Designing a minibinder against a Bacillota flavodoxin domain-containing protein

Target, a flavodoxin domain-containing protein from Bacillota: MSRVIIYKSKTGHTERYARMLSKELNIPCYSYNDAKVSENDEIIFLSYIYAYKIMGLSKILKRYKVKVIIAVGALAYSKDYLNTLKDANNIKLPFFYLRGGIDYSKLNFFFRKFLPVIGKGIAKDDKELLNLFKNGGDFVTKDNLNEVLNYLK

Starting binder: NLEEIIEELKMMEDAFFELEIFLDMLRIYLKRKLKRNGGNDDGNEYLKMLLKIIKKNNDHMVKMMEILDDLIDELKEEEEEEERRRRR

Predicted complex (target, then binder):
């Protein structure tokens, strides 16, 4: 029995965290779609958030022995947000949240041009959101893994 | 063919992902506006109605994304099976 990382990533932020974690723990990581993993392996699962759902979570829990769930999203961490995610996904395992980002350059041409403009308009009177919605952001950093690494070591 | 169908389904996933970014922006803004208003203002009932509509749309979009993921996975497995048969 061995520990393996499986990640499901849409815009690359989750994959970057998975690869950092793989390097720090010296264990293999695989994309969700290409995973060649034994059902007896212990799984650390990382995935992106869509609305409040952790994508792919239901299927991975049915198929493998998942030990830790890590959700990656664009919003700054808060205890209320973490609890909302736990409830929406019926989380009963160790659970961590990592801040990823919004990368407008990876979107369809029309959304890439219009979402920053719309986001600026929506958030113009909310300074905490304005920069994120106007410009996007990349918040992936190794320091965000400290709590996860302390738990897994 | 299976390859073309899989590609079309992936394009649909991309469109739903991008649409959710917009709905999420709006939902976050409305929730913060509702908190700033204190909860008892007459305008707050309108904001609560908009949040309910956004939630219903998000729930439908999540279900559609789950269906698309499942279908893409099934078709990829079928494509891999066909390729194994042709090699043997």
């Amino acid at each position: 029995m061995s520990r393996v990382i499986i990640y499901k990533s849409k815009t690359g932020h989750t994959e970057r965290y998975a690869r950092m974690l793989s390097k720090e723990l010296n264990i293999p990581c695989y994309s969700y779609n290409d995973a060649k993993v034994s059902e007896n392996d212990e799984i650390i699962f990382l995935s992106y958030i869509y609305a409040y759902k952790i994508m792919g979570l239901s299927k991975i829990l049915k198929r493998y022995k998942v030990k830790v769930i890590i959700a990656v999203g664009a919003l700054a961490y808060s205890k209320d947000y973490l609890n909302t995610l736990k409830d929406a996904n019926n989380i009963k395992l160790p659970f961590f949240y990592l801040r990823g980002g919004i990368d407008y350059s990876k979107l369809n041409f029309f959304f890439r041009k219009f979402l920053p403009v719309i986001g600026k308009g929506i958030a113009k009177d909310d300074k905490e959101l304005l920069n994120l919605f106007k410009n996007g952001g990349d918040f992936v950093t190794k320091d965000n893994l400290n709590e996860v690494l302390n738990y897994l070591k | 063919n299976l390859e073309e169908i899989i590609e079309e389904l992936k394009m649909m996933e991309d469109a739903f992902f991008e649409l959710e970014i917009f709905l999420d922006m709006l939902r976050i803004y409305l929730k913060r506006k509702l908190k700033r208003n204190g909860g008892n203002d007459d305008g707050n009932e309108y904001l609560k109605m908009l949040l309910k509509i956004i939630k219903k749309n998000n729930d439908h979009m999540v279900k559609m994304m789950e269906i698309l993921d499942d279908l893409i996975d099934e078709l990829k497995e079928e494509e891999e099976e066909e390729e194994r048969r042709r090699r043997r």

All structures and binding outcomes here are computed predictions, not measurements.

Q: The starting binder is the first parent. Its Glu18, Phe22 and Tyr29, in helix 1, touch target residues including Asn108, Ile118 and Ile122, while its Val62, in helix 2, meets Tyr50 and Lys53. Do E18Y, F22W, Y29N and V62W enhance binding?

A: No, they reduce predicted binding, and the candidate has no reliable placement. The bulkier rings may crowd the interface, but no single swap can be blamed.

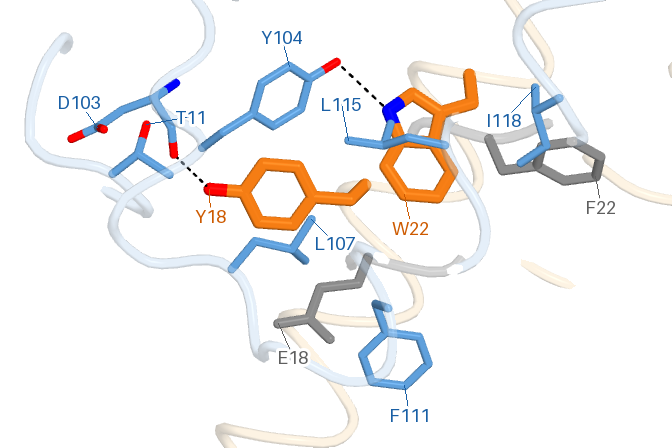
E18Y and F22W near target Leu107, Phe111 and Ile118, with old side chains gray, new ones orange and target residues blue. Dashes in these pictures mark polar contacts in a single prediction; some don't hold up in repeat predictions, and the text doesn't count them.

Q: Binder Glu20 lies against target Tyr50 and hydrogen-bonds to the Ala51 backbone; binder Glu13, Leu26 and Glu66 make little or no contact. In what direction, if any, would E13H, E20L, L26A and E66D move binding?

A: Sharply downward in the prediction, leaving the pose uncertain. Leucine's side chain cannot form a hydrogen bond, which makes E20L a likely contributor.

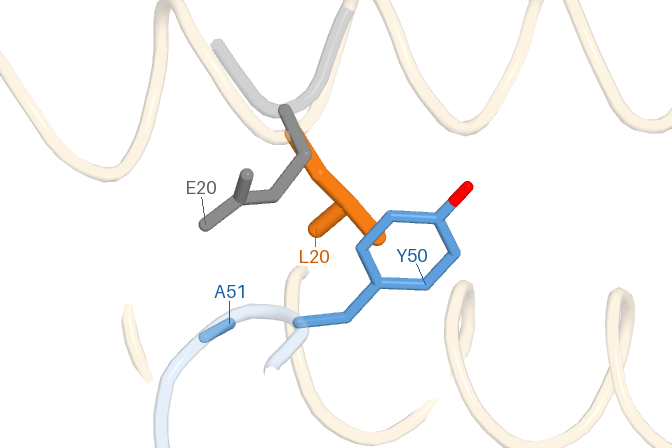
E20L beside target Tyr50 and Ala51.

Q: In helix 1, Asp14 pairs with target Lys10, Glu18 bonds to the Asn108 backbone, Arg27 bonds to Tyr52, and Lys31 grazes that tyrosine. Do D14F, E18D, R27Y and K31A compromise recognition?

A: Yes, predicted recognition suffers. Asp18 keeps the backbone bond, but Phe14 rests on target Lys10 and Lys106 without a salt bridge, and Tyr27 leaves Tyr52. Binder Ile21 also loses target Leu107 and Leu115, so both polar and nonpolar losses may count.

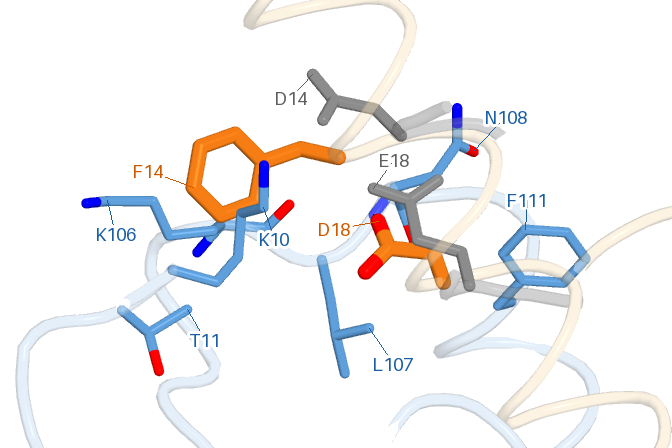
E18D and D14F near target Lys10, Leu107 and Asn108.

Q: D14E, E20F, R32K and D70E alter the binder's bond to target Ala51 and its salt bridges to Lys10, Asp126, Glu128 and Lys59. Would dropping this candidate mean missing a better binder?

A: No, drop it; predicted binding declines steeply, with no dependable pose. The other swaps preserve charge, so suspicion falls on Phe20, although salt bridges also depend on reach.

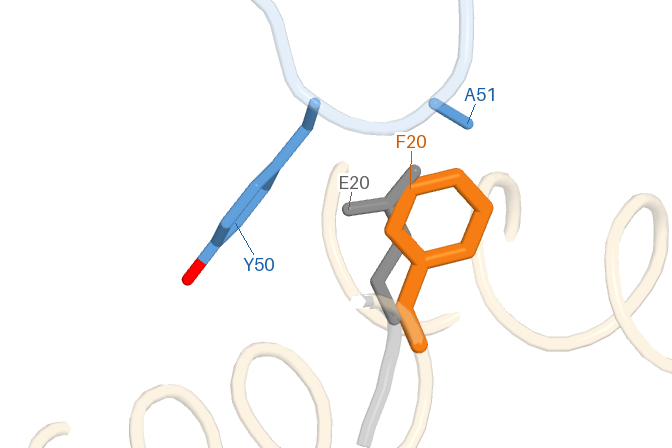
E20F beside target Tyr50 and Ala51.

Q: Binder Phe16, Glu20 and Asn58 meet target Tyr50 or Ala51, while binder Tyr29 rests on Ile122 and Asp125. Do F16K, E20Y, Y29R and N58M enhance binding?

A: No, modelled binding weakens. The binder shifts, and of the new residues only Tyr20 holds a contact, with target Ala51. Losing the hydrogen bonds to Tyr50 and Ala51 probably loosens the helix.

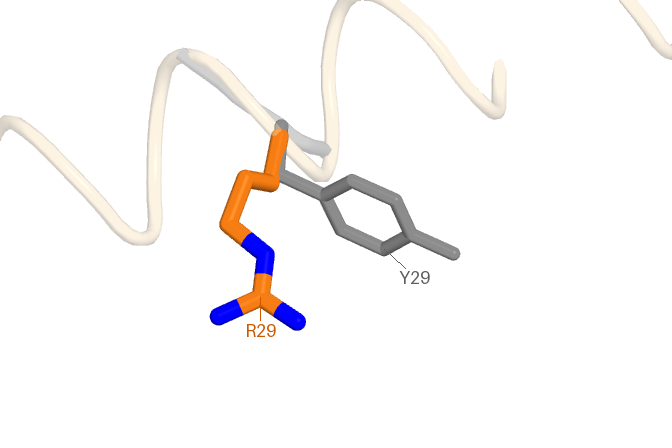
Y29R, with the old binder laid onto the new pose.

Q: Binder Met25 nestles against target Tyr104, Gly119 and Phe133, and Met61 against Tyr50; binder Leu19 and Lys76 only brush the target. Which way, if any, would L19F, M25R, M61A and K76P move binding?

A: Far downward, as computed, and no trustworthy pose emerges. Arginine may put charge into a largely nonpolar patch, while proline could disrupt helix 2.

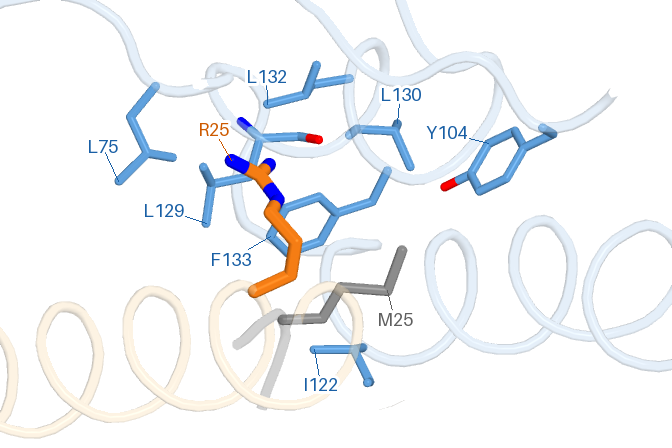
M25R near target Tyr104, Ile122 and Phe133, with the candidate laid onto the parent's pose.

Q: Binder Asp14 pairs with target Lys10, and Arg32 with Asp126 and Glu128; in helix 2, Met61 touches target Tyr50 and Lys76 skims Asn33. Do D14I, R32H, M61V and K76H compromise recognition?

A: Yes, predicted recognition is badly compromised, and the binder cannot be placed with confidence. Giving up charge pairs at both ends of the contact stretch of helix 1 is a plausible cause.

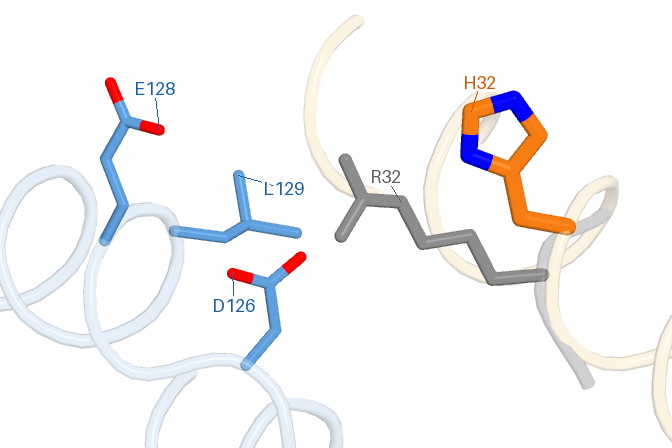
R32H near target Asp126, Glu128 and Leu129.

Q: Binder Phe16 and Phe17 meet target Tyr50, with Phe17 also reaching Lys10 and Tyr48. Binder Glu18 touches Leu107, Asn108 and Phe111, and Asn58 touches Ala51. Would discarding F16L, F17I, E18I and N58F mean missing a better binder?

A: Yes, keep them; the candidate is predicted to bind better and becomes the parent. In a shifted pose, Leu16 retains a backbone bond to target Tyr50, Ile17 touches Lys10, Ile18 lies on Leu107 and Phe111, and Phe58 spans Ala51 and Tyr52. Matching nonpolar side chains to nonpolar surfaces may help, though no swap is tested alone.

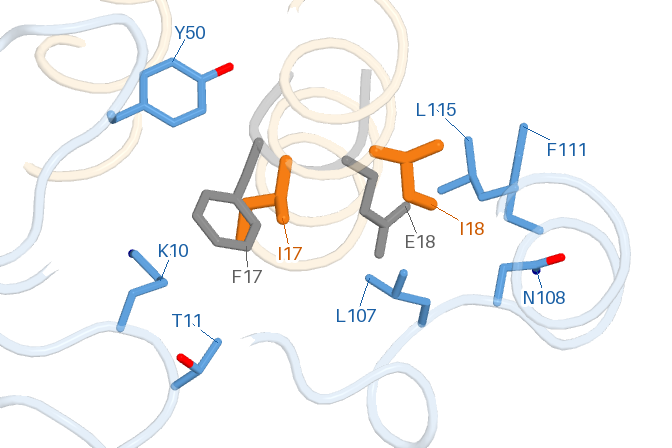
E18I and F17I near target Lys10, Tyr50, Leu107 and Phe111.

Q: The parent's Met25 sits among target Leu115, Ile118, Ile122 and Phe133, with Leu26 at the edge. Its Phe58 covers Ala51 and Tyr52, and its Met65 meets Tyr50. Do M25Q, L26V, F58L and M65L enhance binding?

A: No, they greatly reduce predicted binding. The binder moves, taking Gln25 to target Leu75, Leu129 and Phe133, and Leu58 misses Tyr52. A polar amide probably suits those greasy neighbours poorly.

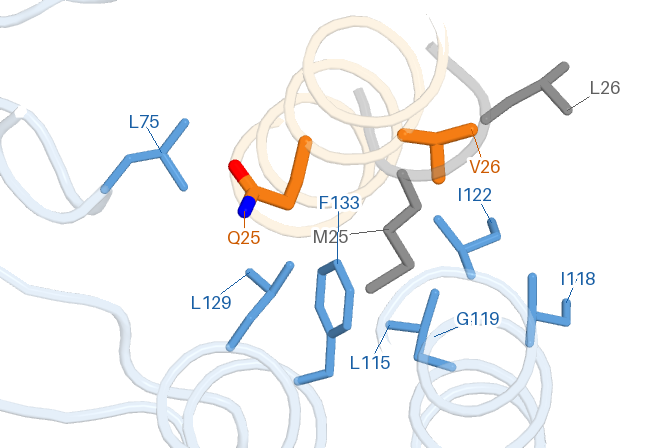
M25Q and L26V near target Leu75, Ile122 and Phe133.

Q: Binder Ile18 touches target Leu107 and Phe111, Phe58 covers Ala51 and Tyr52, and Arg32 and Asp70 pair with Asp126 and Lys59. In what direction, if any, would I18F, R32Y, F58M and D70G move binding?

A: Downward, by prediction. Phe18 keeps only target Phe111, and Met58 only Ala51. Tyr32 hydrogen-bonds to target Asp125, apparently too little to offset thinner packing and lost salt bridges.

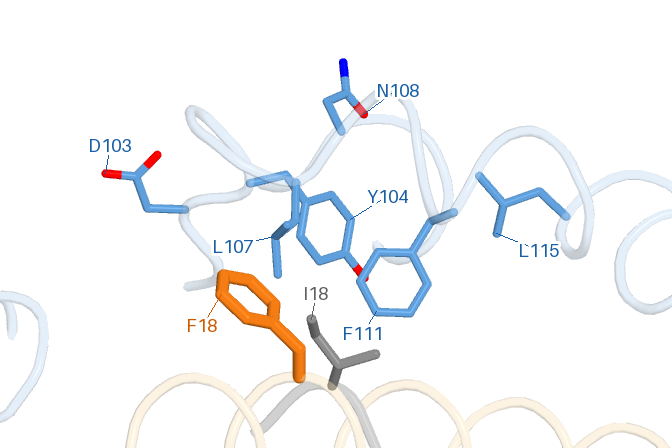
I18F near target Leu107, Phe111 and Leu115.

Q: L16I, I18D, R32H and F58L replace binder residues that meet target Tyr50, Leu107, Asp126 and Tyr52, respectively. Do they compromise recognition?

A: Yes, modelled recognition falls sharply. Ile16 preserves the backbone bond, but Asp18 trades target Leu107 and Phe111 for Phe110, His32 forms no salt bridge, and Leu58 loses Tyr52. A carboxylate likely fits the nonpolar surface poorly.

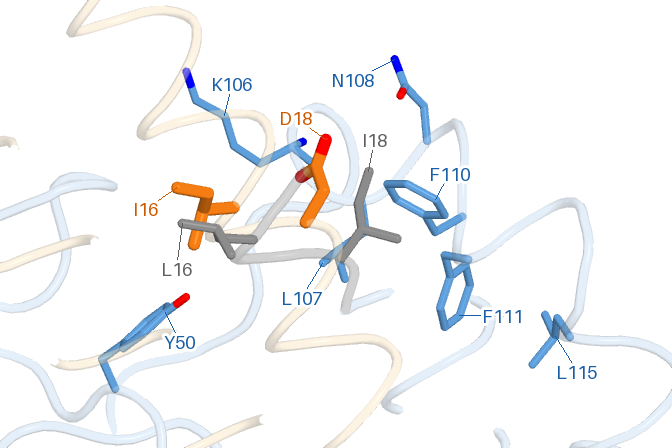
I18D and L16I near target Tyr50, Leu107 and Phe110.

Q: Binder Glu13 pairs with target Lys10 and Glu20 holds Tyr50 and Ala51, while binder Asp14 and Leu26 make only glancing contact. Would dropping E13F, D14E, E20K and L26V mean missing a better binder?

A: No, drop them; predicted binding declines. In a shifted pose, Phe13 finds target Tyr50 and Met55, Glu14 bonds to the backbone around Asn108, and Lys20 still bonds to Ala51. The gains seemingly fail to repay contacts lost by binder Leu16, Ile17 and Ile18.

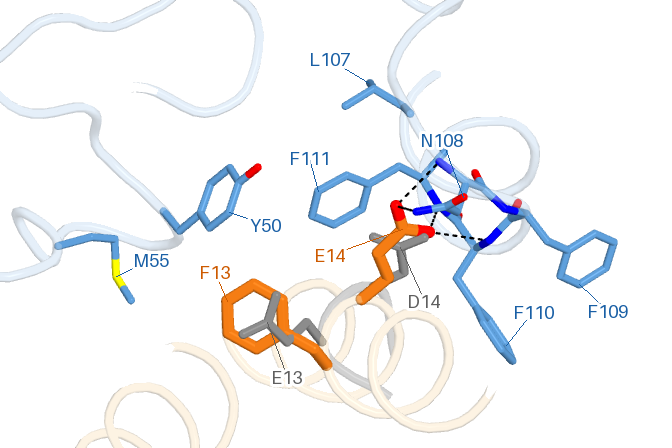
D14E and E13F near target Tyr50, Met55 and Asn108, with the old binder laid onto the new pose.

Q: Along helix 1, Glu13 pairs with target Lys10, Asp14 grazes Lys106, Met25 fills the patch around Ile118 and Phe133, and Arg27 bonds to Tyr52. Do E13Q, D14R, M25A and R27H enhance binding?

A: Yes, they enhance predicted binding, and this candidate becomes the parent. Gln13 and Arg14 hydrogen-bond to target Lys10, His27 keeps Tyr52, and Ala25 touches Phe133. The binder resettles, bringing its Met11 onto Leu107, Asn108 and Phe111 and its Ile18 onto Ile102, Tyr104 and Leu115. The small alanine may permit this move, but its share is unproven.

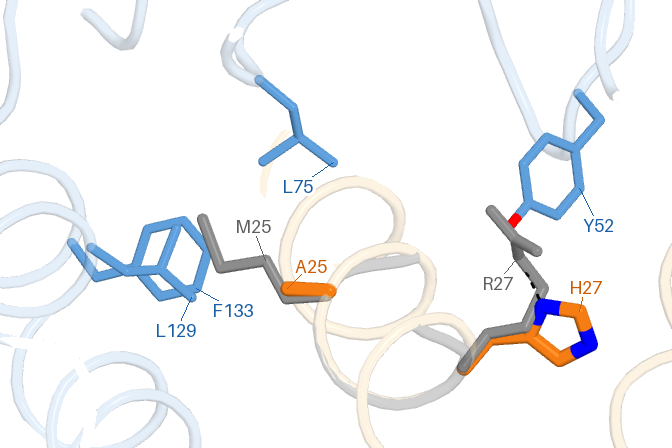
M25A and R27H near target Tyr52 and Phe133, with the old binder laid onto the new pose.

Q: Binder Ile18 now lies by target Ile102, Glu20 bonds to Ala51, Lys31 skims Thr84, and Met65 covers Tyr50 and Met55. Which way, if any, would I18R, E20Y, K31L and M65F move binding?

A: Steeply downward in the prediction. Phe65 adds target Tyr48, but Arg18 moves to Leu107 and Phe111, which binder Met11 abandons, and Tyr20 lacks the Ala51 bond. Charge at a nonpolar site may help undo the parent's pose.

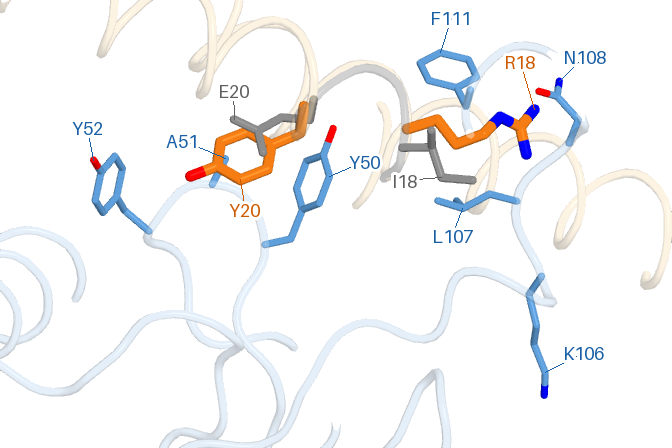
I18R and E20Y near target Tyr50, Ala51, Leu107 and Phe111, with the old binder laid onto the new pose.

Q: Binder Met12 has no lasting contact, Arg14 bonds to the target's Lys10 backbone, Ala15 touches Phe111, and Asp24 touches Tyr52. Do M12I, R14T, A15I and D24I compromise recognition?

A: No, predicted recognition is about the same, and the parent stays. Thr14 meets target Leu107, Ile15 adds Leu115, and Ile24 adds Ala51 and Leu75. The extra packing may merely balance the lost Lys10 bond and binder Met11's departure from Phe111.

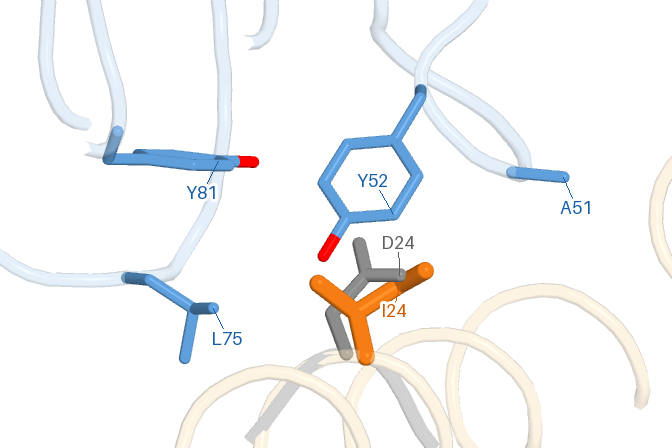
D24I near target Ala51, Tyr52 and Leu75.

Q: Binder Ile17, Glu20 and Phe58 line the target stretch from Tyr48 to Tyr52, and binder Asp69 pairs with Lys8 and Lys10. Would omitting I17V, E20L, F58Y and D69R mean missing a better binder?

A: No, omit them; expected binding drops heavily. Val17 retains only target Lys10, Leu20 only Tyr50, and Tyr58 only Ala51. Arg69 makes no stable contact, plausibly repelled by the lysines.

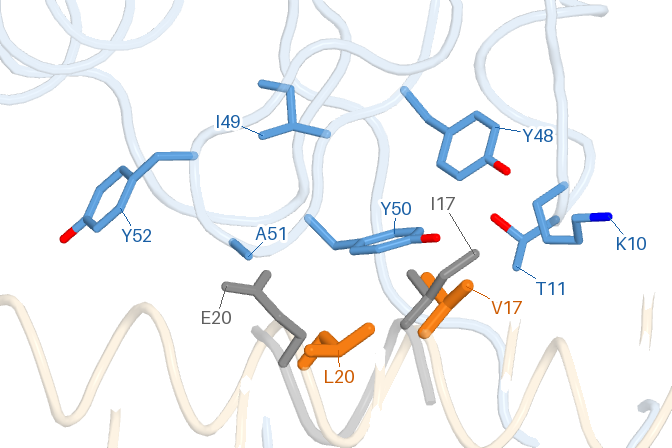
I17V and E20L near target Lys10, Tyr48, Tyr50 and Ala51.

Q: Binder Ile21 and Phe22 flank target Phe133, with Phe22 also covering Leu115, Ile118 and Ile122. Binder Glu20 bonds to Ala51, and Asp69 pairs with Lys8 and Lys10. Do E20I, I21F, F22V and D69E enhance binding?

A: No, predicted binding is much reduced. Phe21 adds target Leu132, and Glu69 keeps the salt bridges while bonding to Tyr48. However, Ile20 loses Ala51, Val22 covers less of the target helix, and binder Met11 loses its contacts, which together probably outweigh the gains.

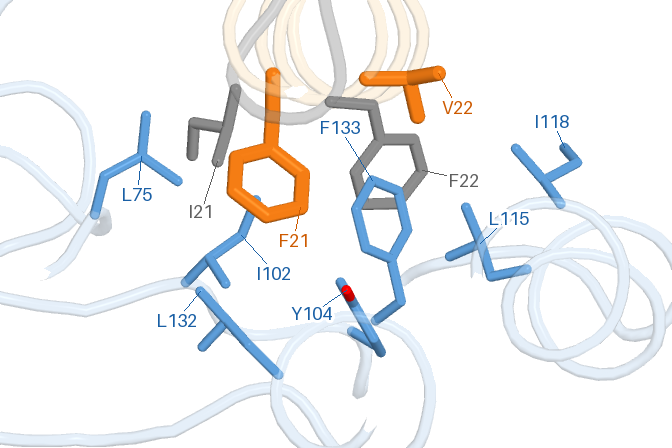
I21F and F22V near target Leu75, Ile118, Leu132 and Phe133.

The best design carries F16L, F17I, E18I and N58F together with E13Q, D14R, M25A and R27H. It is predicted to bind far better than the start, with a confidently modelled interface.

Final binder: NLEEIIEELKMMQRALIILEIFLDALHIYLKRKLKRNGGNDDGNEYLKMLLKIIKKNFDHMVKMMEILDDLIDELKEEEEEEERRRRR

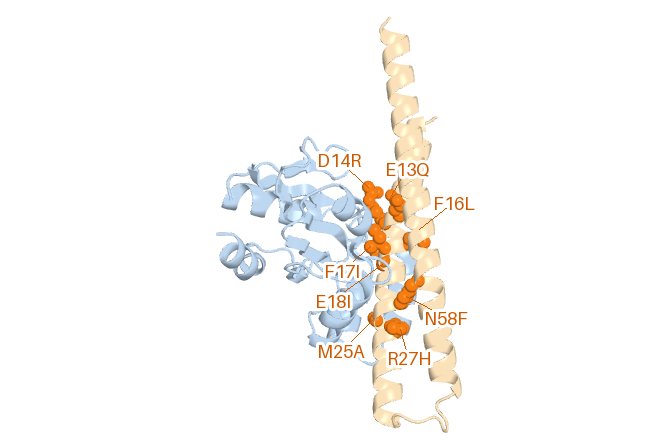
The final complex, with the target pale blue, the binder pale orange and side chains that differ from the start as orange spheres.

The predictions favor a nonpolar face on helix 1: Met11 against target Leu107 and Phe111, and Ile18, Ile21, Phe22 and a small Ala25 across the surface formed by target Leu75, Ile102, Leu115, Ile118 and Phe133. Around target Tyr50, Ala51 and Tyr52, they favor hydrogen bonds from binder Glu20 and His27, backed by packing from Ile17, Phe58, Met61 and Met65. Target Lys10 suits polar partners at binder positions 13 and 14, plus an acid at 69 that also reaches Lys8.

Because swaps always come in groups, the warnings are inferences. Every candidate that replaces binder Glu20 or Phe58 fares worse. The predictions also disfavor candidates with charged or aromatic residues at 18, long polar ones at 25, valine or tryptophan at 22, or a positive charge at 69.